# Side-chain choices in a minibinder against a PqqD family protein

The target was the HPr-rel-A system PqqD family protein from Rhodoferax koreense.

Target sequence: MSLWSRAGSGEHVYREWPDEDHAVVYDAASGSTHLVELLGMEVLQLLESSPRTPAEIAEVLAARFDEQDGPAIVEYIKTTLLQLQDAGLVVSKSL

Starting minibinder sequence: MKEKRQVKFTYQGKTFTIEVPKEATEEDYREALREAIEEDPDVEIEEKVIERAAAFMKELYEKYQ

Predicted complex (target, then binder):
């Protein structure tokens, strides 16, 4: 079981646009700017409040997908988390 | 000064690192983004997204420098 949390403690500033599939995240502590998919922004925003497992993230976001394909949603969330980790935005630890 | 800084971005599941001057203009950001994305034939982006991201990068760097 893995617990995911945002990396660092600096401010994140998000910008999105109505007709776009992407958002931009600015990490003020590092000065880095990240162009992420909208799902990635939603995942990051959930992790701003508390660490979560992939299943917990999927449960929150599954309501937005009308709870379609629960296992598939979890796998999509795991893929998104790995992309965010590669960008340096989240970290995980095993419990 | 010829100081440069790195900006990291993730797009279409890929992470890119670009270099811009410390006093980069929006055009500097746009050109750096365009070059990085165009080097990967599997990645496509609309010019309007590049323009919006570049403006945001410049705005926030100036605000938080």
């Amino acid at each position: 079981m893995s617990l995911w949390s945002r990396a660092g403690s600096g401010e994140h500033v998000y910008r999105e646009w109505p007709d776009e599939d992407h958002a931009v995240v600015y990490d003020a502590a590092s000065g880095s700017t990240h162009l992420v998919e909208l799902l990635g922004m939603e995942v990051l925003q959930l992790l701003e409040s508390s660490p979560r497992t992939p299943a917990e993230i999927a449960e929150v976001l599954a309501a937005r997908f009308d709870e379609q394909d629960g296992p598939a949603i979890v796998e999509y969330i795991k893929t998104t988390l790995l992309q965010l980790q590669d960008a340096g935005l989240v970290v995980s630890k095993s419990l | 000064m010829k100081e440069k800084r790195q900006v990291k971005f993730t797009y279409q599941g890929k992470t890119f690192t670009i270099e811009v001057p410390k006093e980069a203009t929006e055009e500097d950001y746009r050109e750096a983004l365009r070059e990085a994305i165009e080097e990967d034939p599997d990645v496509e982006i609309e010019e309007k997204v590049i323009e919006r991201a570049a403006a945001f990068m410049k705005e926030l760097y100036e605000k938080y420098q």

All structures and changes in binding were computed predictions, not laboratory measurements.

## The second helix and the first strand

The first variant carried Y64->F in the binder's second helix, and its predicted effect on binding was negligible. Phenylalanine kept the tyrosine's contacts with target E11, V13, Y26 and A28 but, lacking a hydroxyl, lost the hydrogen bond to E11. Elsewhere, binder R52 gained a salt bridge to target D19. The starting design remained the parent sequence, the one on which the next variant was built.

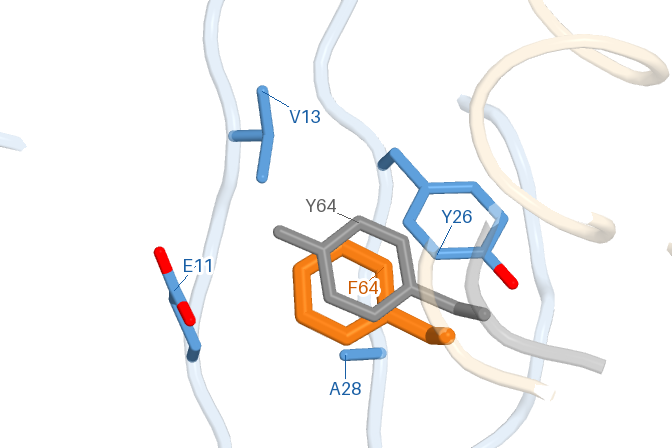
Y64->F is shown with the old side chain in gray, the new one in orange, and target E11, V13, Y26 and A28 in blue. In every panel, a dashed line is a polar contact in that particular model; the text follows the consensus of the predictions, so the two can differ.

Judged against the parent sequence, the T10->F variant had a looser predicted hold on the target. Binder T10, in the first strand, had formed a backbone hydrogen bond with target L35 and rested against A87. A large ring may have been hard to accommodate there, but the variant could not be placed reliably on the target, so its contacts offered no explanation.

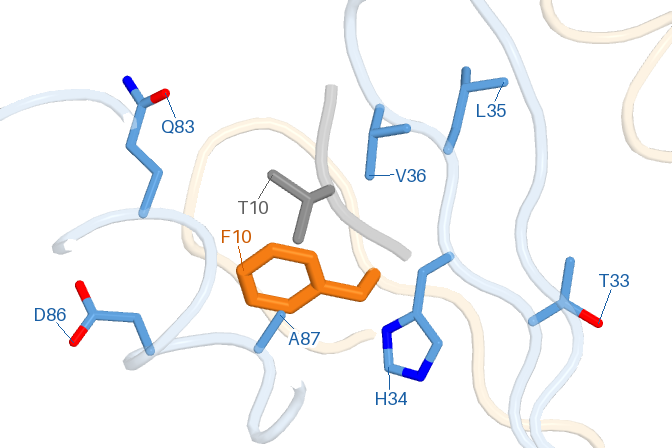
T10->F is shown with target T33, H34, L35, V36, Q83, D86 and A87.

## The helix beside target L35

The V49->L form of the binder was predicted to grip the target more tightly. Valine, in the second helix, had touched only target L35, whereas the longer leucine also reached E20. Binder F9 gained contact with target T33 and binder R52 formed a salt bridge with target D19, while binder Y11 lost contact with target H22. The extra carbon plausibly filled the space beside L35 more fully. This variant became the parent sequence.

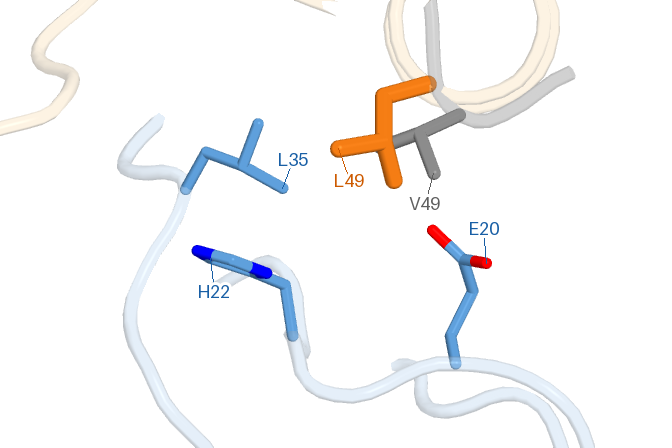
V49->L is shown with target E20, H22 and L35.

For L49->A, the computed effect on binding was unfavorable. Where leucine had met target E20 and L35, alanine's methyl group only grazed L35. The salt bridge from binder R52 to target D19 also disappeared, although binder T10 gained packing against target H34. The likeliest cost was the loss of buried nonpolar surface, and leucine stayed.

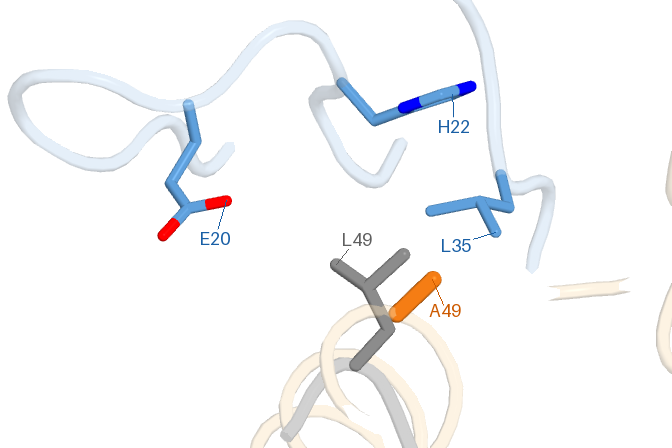
L49->A appears beside target E20, H22 and L35.

Compared with the parent sequence, the L49->F variant had a weaker modelled hold. The ring still lay against target L35 but no longer met E20. On the binder's first strand, F9 lost its contact with target T33 and T10 lost its hydrogen bond to target H34. This suggested that a bulky, rigid group on the helix could disturb the neighboring strand, and the replacement was dropped.

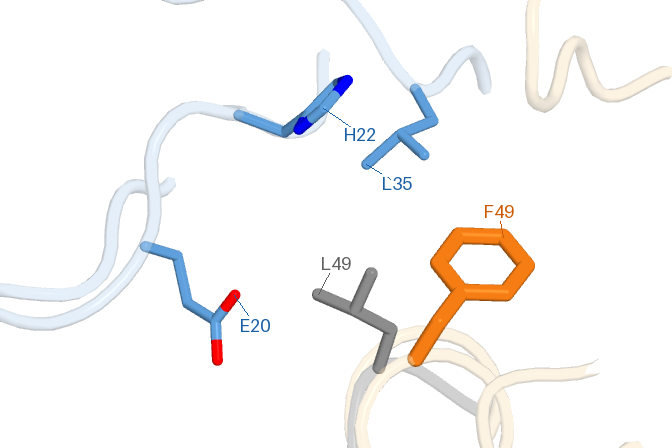
L49->F is drawn with target E20, H22 and L35.

## The paired strands

The T10->I form was predicted to grip less tightly. In the parent sequence, binder T10 made backbone hydrogen bonds with target T33 and L35, another hydrogen bond with H34, and a contact with A87. Isoleucine preserved the backbone pairing and the A87 contact but merely leaned against H34. Both side chains branch at the beta carbon, so branching alone appeared insufficient, and threonine was retained.

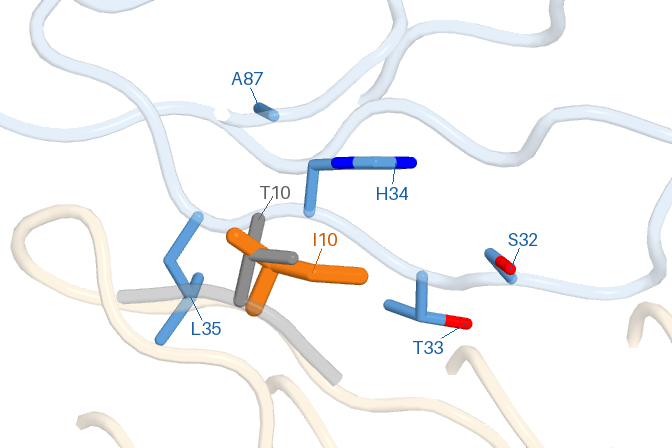
T10->I is shown with target S32, T33, H34, L35 and A87.

The expected effect of T10->Y on binding was also unfavorable. Tyrosine kept the backbone bonds to target T33 and L35 and touched H34 and A87, but the hydrogen bond to H34 was gone. Its hydroxyl, at the far end of a ring, apparently could not stand in for one held close to the backbone. The parent sequence was unchanged.

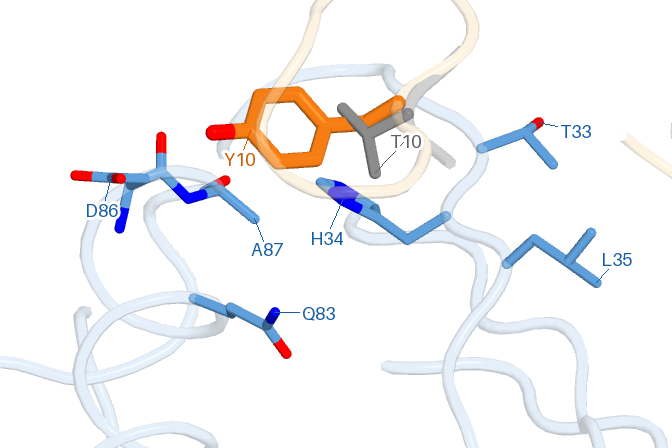
T10->Y appears with target T33, H34, L35, Q83, D86 and A87.

## Along the face of the second helix

Set against the parent sequence, the L60->F variant had a predicted hold that was neither firmer nor looser. Both side chains sat against target V13 and Y26, so the ring found no new partner. Among the changes elsewhere, binder T10 gained packing with target H34, binder L49 lost contact with target E20, and binder Y64 lost its hydrogen bond to target E11. The replacement was not carried forward.

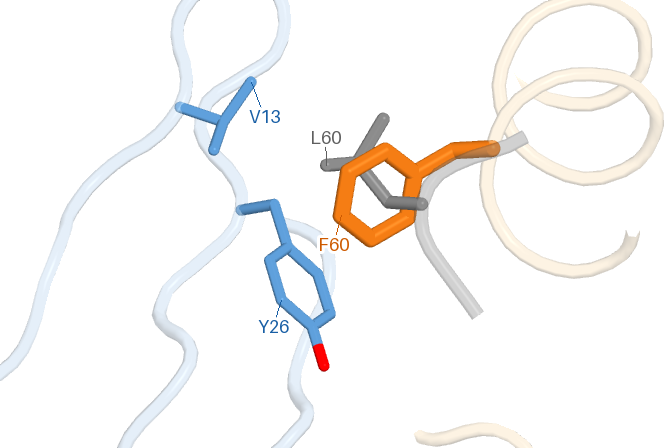
L60->F is shown with target V13 and Y26.

The L49->K form gripped the target less tightly in the prediction. Lysine gave up leucine's contact with target E20, kept L35, and added a salt bridge to D21 along with a hydrogen bond and packing to H22. Partly burying a charge means stripping water from it, and the new polar interactions may not have repaid that cost. Leucine remained in place.

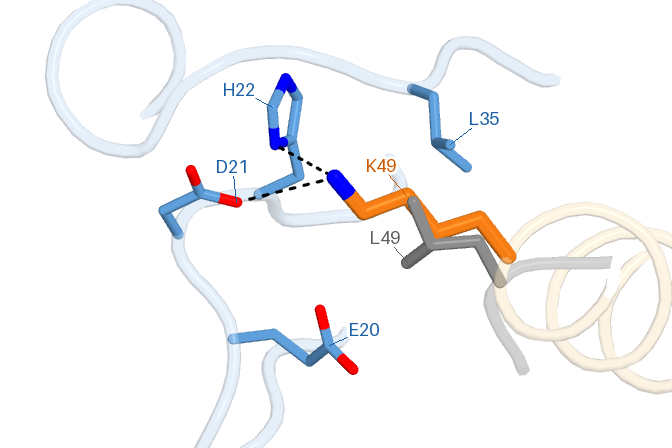
L49->K is drawn with target E20, D21, H22 and L35.

Y64->F was tried again, now in the parent sequence containing L49, and its predicted effect was favorable. As before, the ring stayed against target E11, V13, Y26 and A28 while the hydrogen bond to E11 vanished. Binder R52 also stopped packing against target E20. The hydroxyl seemed dispensable on both occasions, but the contacts did not explain why removing it helped only this time. F64 joined L49 in the parent sequence.

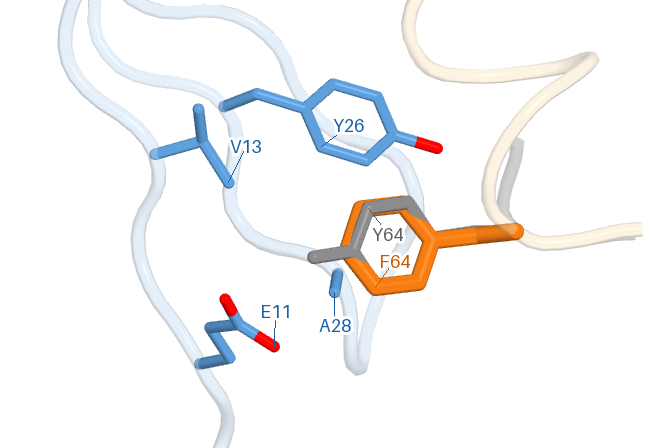
Y64->F appears with target E11, V13, Y26 and A28.

## Around target H34 and W17

Judged against this parent sequence, the T10->E variant had a looser computed hold. Glutamate retained threonine's backbone bonds to target T33 and L35, its contact with A87 and even a hydrogen bond to H34, against which it also packed. Contacts along the helix shifted both ways, with binder F56 gaining target T33 and binder F64 losing target A28, for example. A hydrogen bond to H34 was evidently not enough, perhaps because glutamate brought extra length and a charge. Threonine was kept.

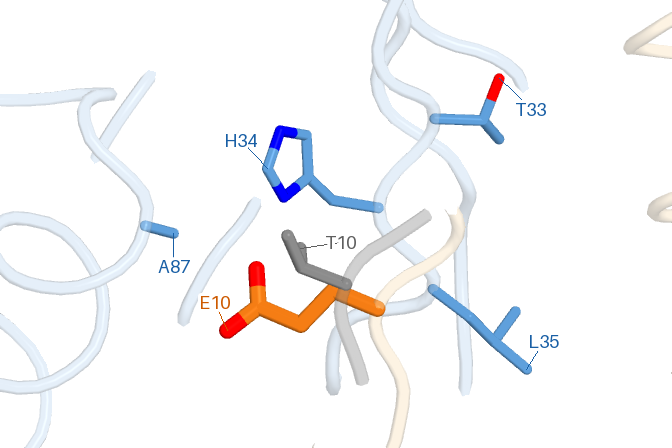
T10->E is shown with target T33, H34, L35 and A87.

The R52->L form of the binder was expected to grip more tightly. Arginine, in the second helix, had lain against target W17 and formed a salt bridge with E20. Leucine touched both without any charge pairing, while binder L49 lost its contact with target E20. Exposed salt bridges often contribute little because water competes for both partners, and a compact nonpolar group may have suited the tryptophan better. L52 entered the parent sequence.

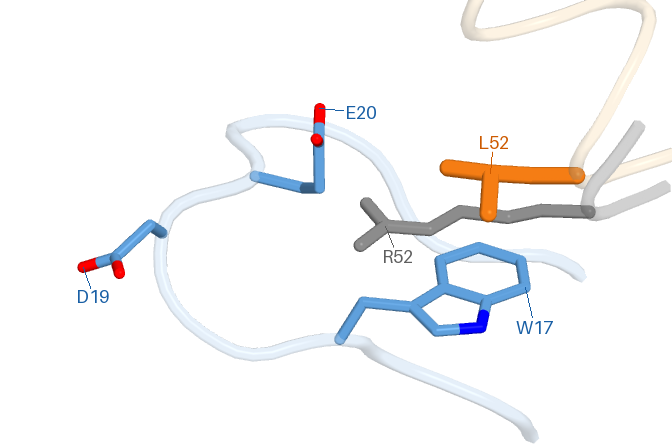
R52->L is drawn with target W17, D19 and E20.

For L52->F, the modelled effect on binding was unfavorable. Phenylalanine met the same target residues as leucine, W17 and E20, so the contacts did not account for the difference. A flat, larger ring may simply have fitted less comfortably, and leucine was retained.

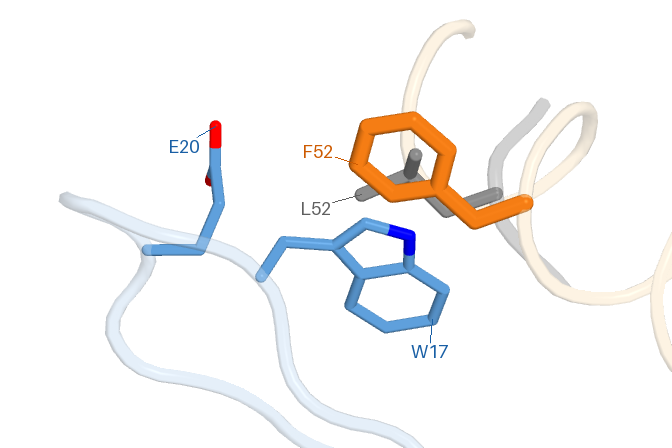
L52->F appears beside target W17 and E20.

## The first strand at target T33 and L35

Relative to the parent sequence, the T10->A variant had a weaker predicted hold. Alanine maintained the backbone pairing with target T33 and L35 and touched H34, but lost the hydrogen bond to H34 and the contact with A87. Binder K8 gained interactions with target S30 and G31, while binder F9 and F64 parted from target T33 and A28, respectively. Taken together, the replacements at this position suggested that threonine's modest size and uncharged hydroxyl mattered in combination, and it stayed.

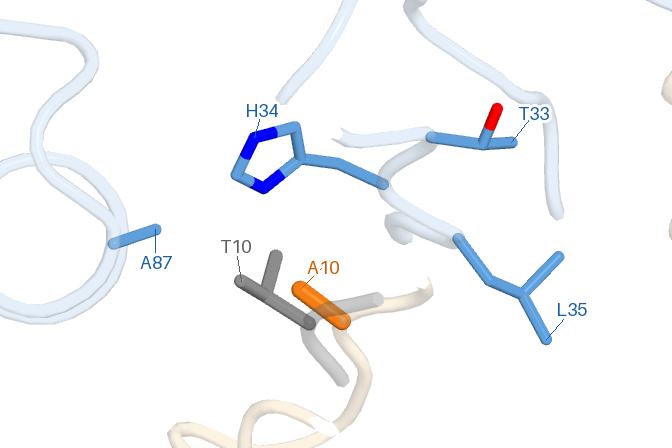
T10->A is shown with target T33, H34, L35 and A87.

The F9->D form was predicted to grip the target far less tightly. Binder F9 had rested against target T33 and L35, and with aspartate there, no dependable arrangement of the complex emerged. Exchanging a large hydrophobic ring for a small charged group probably spoiled that packing and may also have unsettled the binder's own fold. The replacement was discarded.

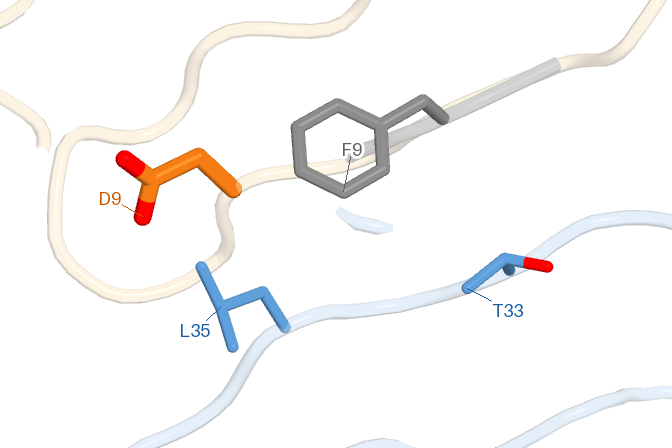
F9->D is shown with target T33 and L35, with the variant laid onto the parent sequence's pose.

## The helix at target Y26 and L35

The computed effect of L60->M on binding was favorable. Methionine contacted target V13 and Y26, just as leucine had, and binder F56, one helical turn away, gained a contact with target V25. Since phenylalanine had brought no gain at position 60 in an earlier parent sequence, the benefit may have come from the way a flexible, unbranched chain adapted to the surface. M60 was carried forward.

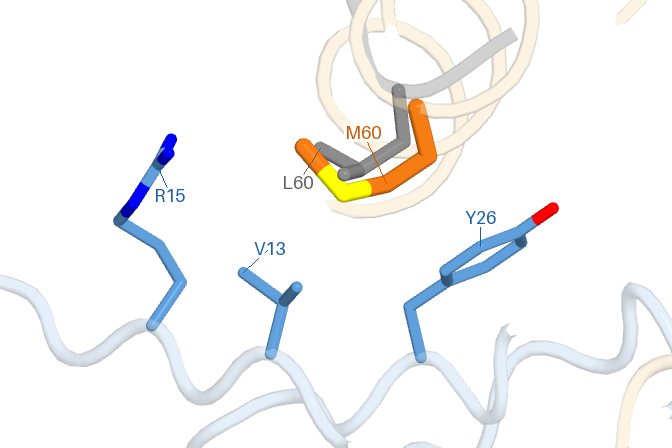
L60->M is drawn with target V13, R15 and Y26.

Compared with the updated parent sequence, the L49->I variant had much the same predicted hold. Leucine by now lay against target H22 and L35, whereas isoleucine met E20 and L35. Binder Y11 gained a hydrogen bond and packing with target H22, and binder I45 reached target L35, but binder K48 lost its salt bridge to target E20. The site seemed to accept either of these equally sized aliphatic groups, and leucine stayed.

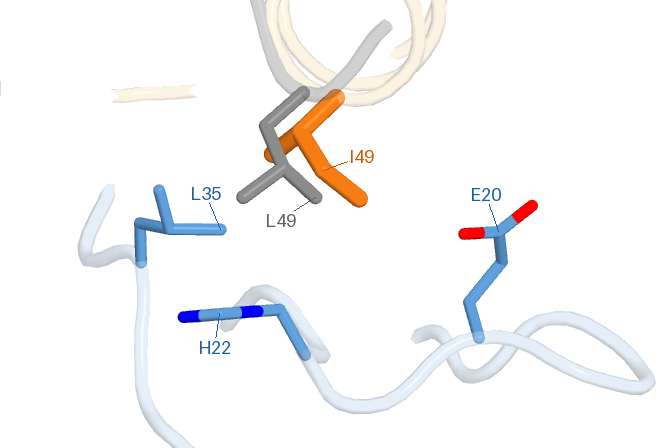
L49->I appears with target E20, H22 and L35.

## Further along the binder's strands

The Y11->N form was expected to grip about as tightly as the parent sequence. Tyrosine, in the first strand, had leaned on target L35, which asparagine hardly reached. Binder L49 also lost contact with target L35, and binder K48 lost its salt bridge to target E20. Meanwhile binder I45 met target L35 and binder Q12 formed a hydrogen bond with target E37, which may have compensated. The replacement was not adopted.

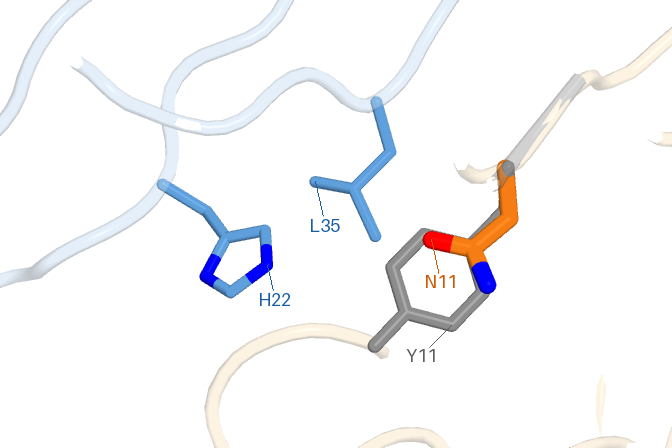
Y11->N is shown with target H22 and L35.

For T17->I, in the binder's second strand, the predicted effect on binding was essentially nil. Neither threonine nor isoleucine made a lasting contact with the target, which probably explained the result. The parent sequence stood.

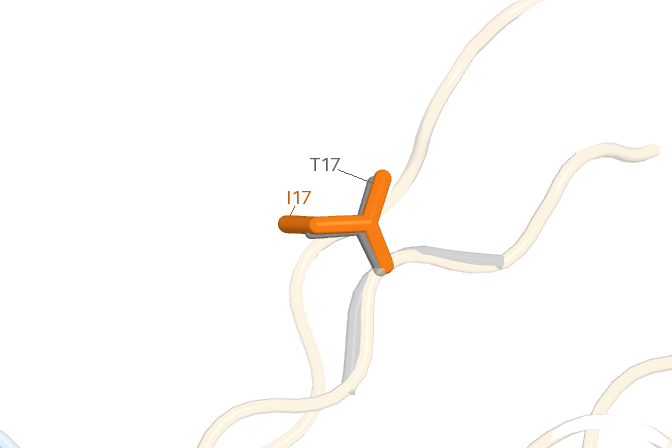
T17->I is shown with no target residue near enough to be drawn.

## The interface as a whole

The best design overall was V49->L + R52->L + L60->M + Y64->F, with every retained replacement in the second helix. Its predicted binding was far better than that of the starting design, and its interface was modelled with confidence.

Final sequence: MKEKRQVKFTYQGKTFTIEVPKEATEEDYREALREAIEEDPDVEIEEKLIELAAAFMKEMYEKFQ

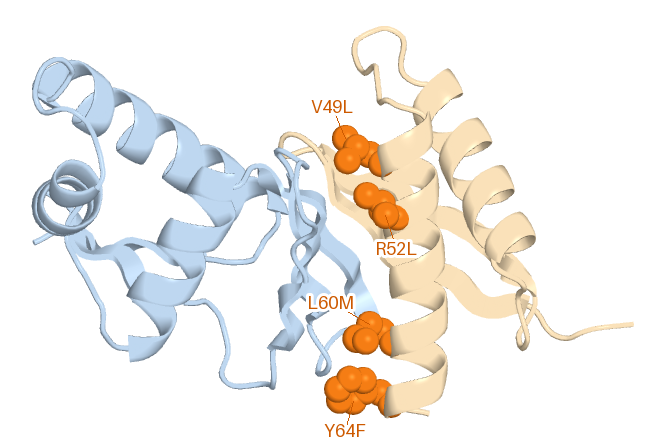
The final complex is shown with the target in pale blue, the binder in pale orange, and the side chains that differ from the start as orange spheres.

The predictions favored a binder that paired a strand with the target's backbone and laid a largely nonpolar helix face beside it. On the strand, binder K8 and T10 made backbone hydrogen bonds to target T33, and T10 also paired with target L35. Position 10 did best as threonine, bonded to target H34 and touching A87, ahead of alanine, isoleucine, glutamate and both aromatic residues tried. Position 9 favored its hydrophobic ring against target T33 and L35 over aspartate by a wide margin.

On the helix, the predictions favored leucine or isoleucine at binder position 49 beside target L35, and leucine at 52 against target W17. Over target V13 and Y26, they favored methionine at 60 and phenylalanine at 64, although the latter helped only once L49 was present. Binder F56 spread across this surface, and binder E59 formed a salt bridge with target R15, but neither was varied.

The choices to avoid, by these predictions, were aromatic bulk at binder positions 10, 49 and 52, truncation to alanine at 10 or 49, and the charged residues tried at 9, 10 and 49. Well-sized nonpolar side chains on the helix appeared to serve this target better than additional salt bridges.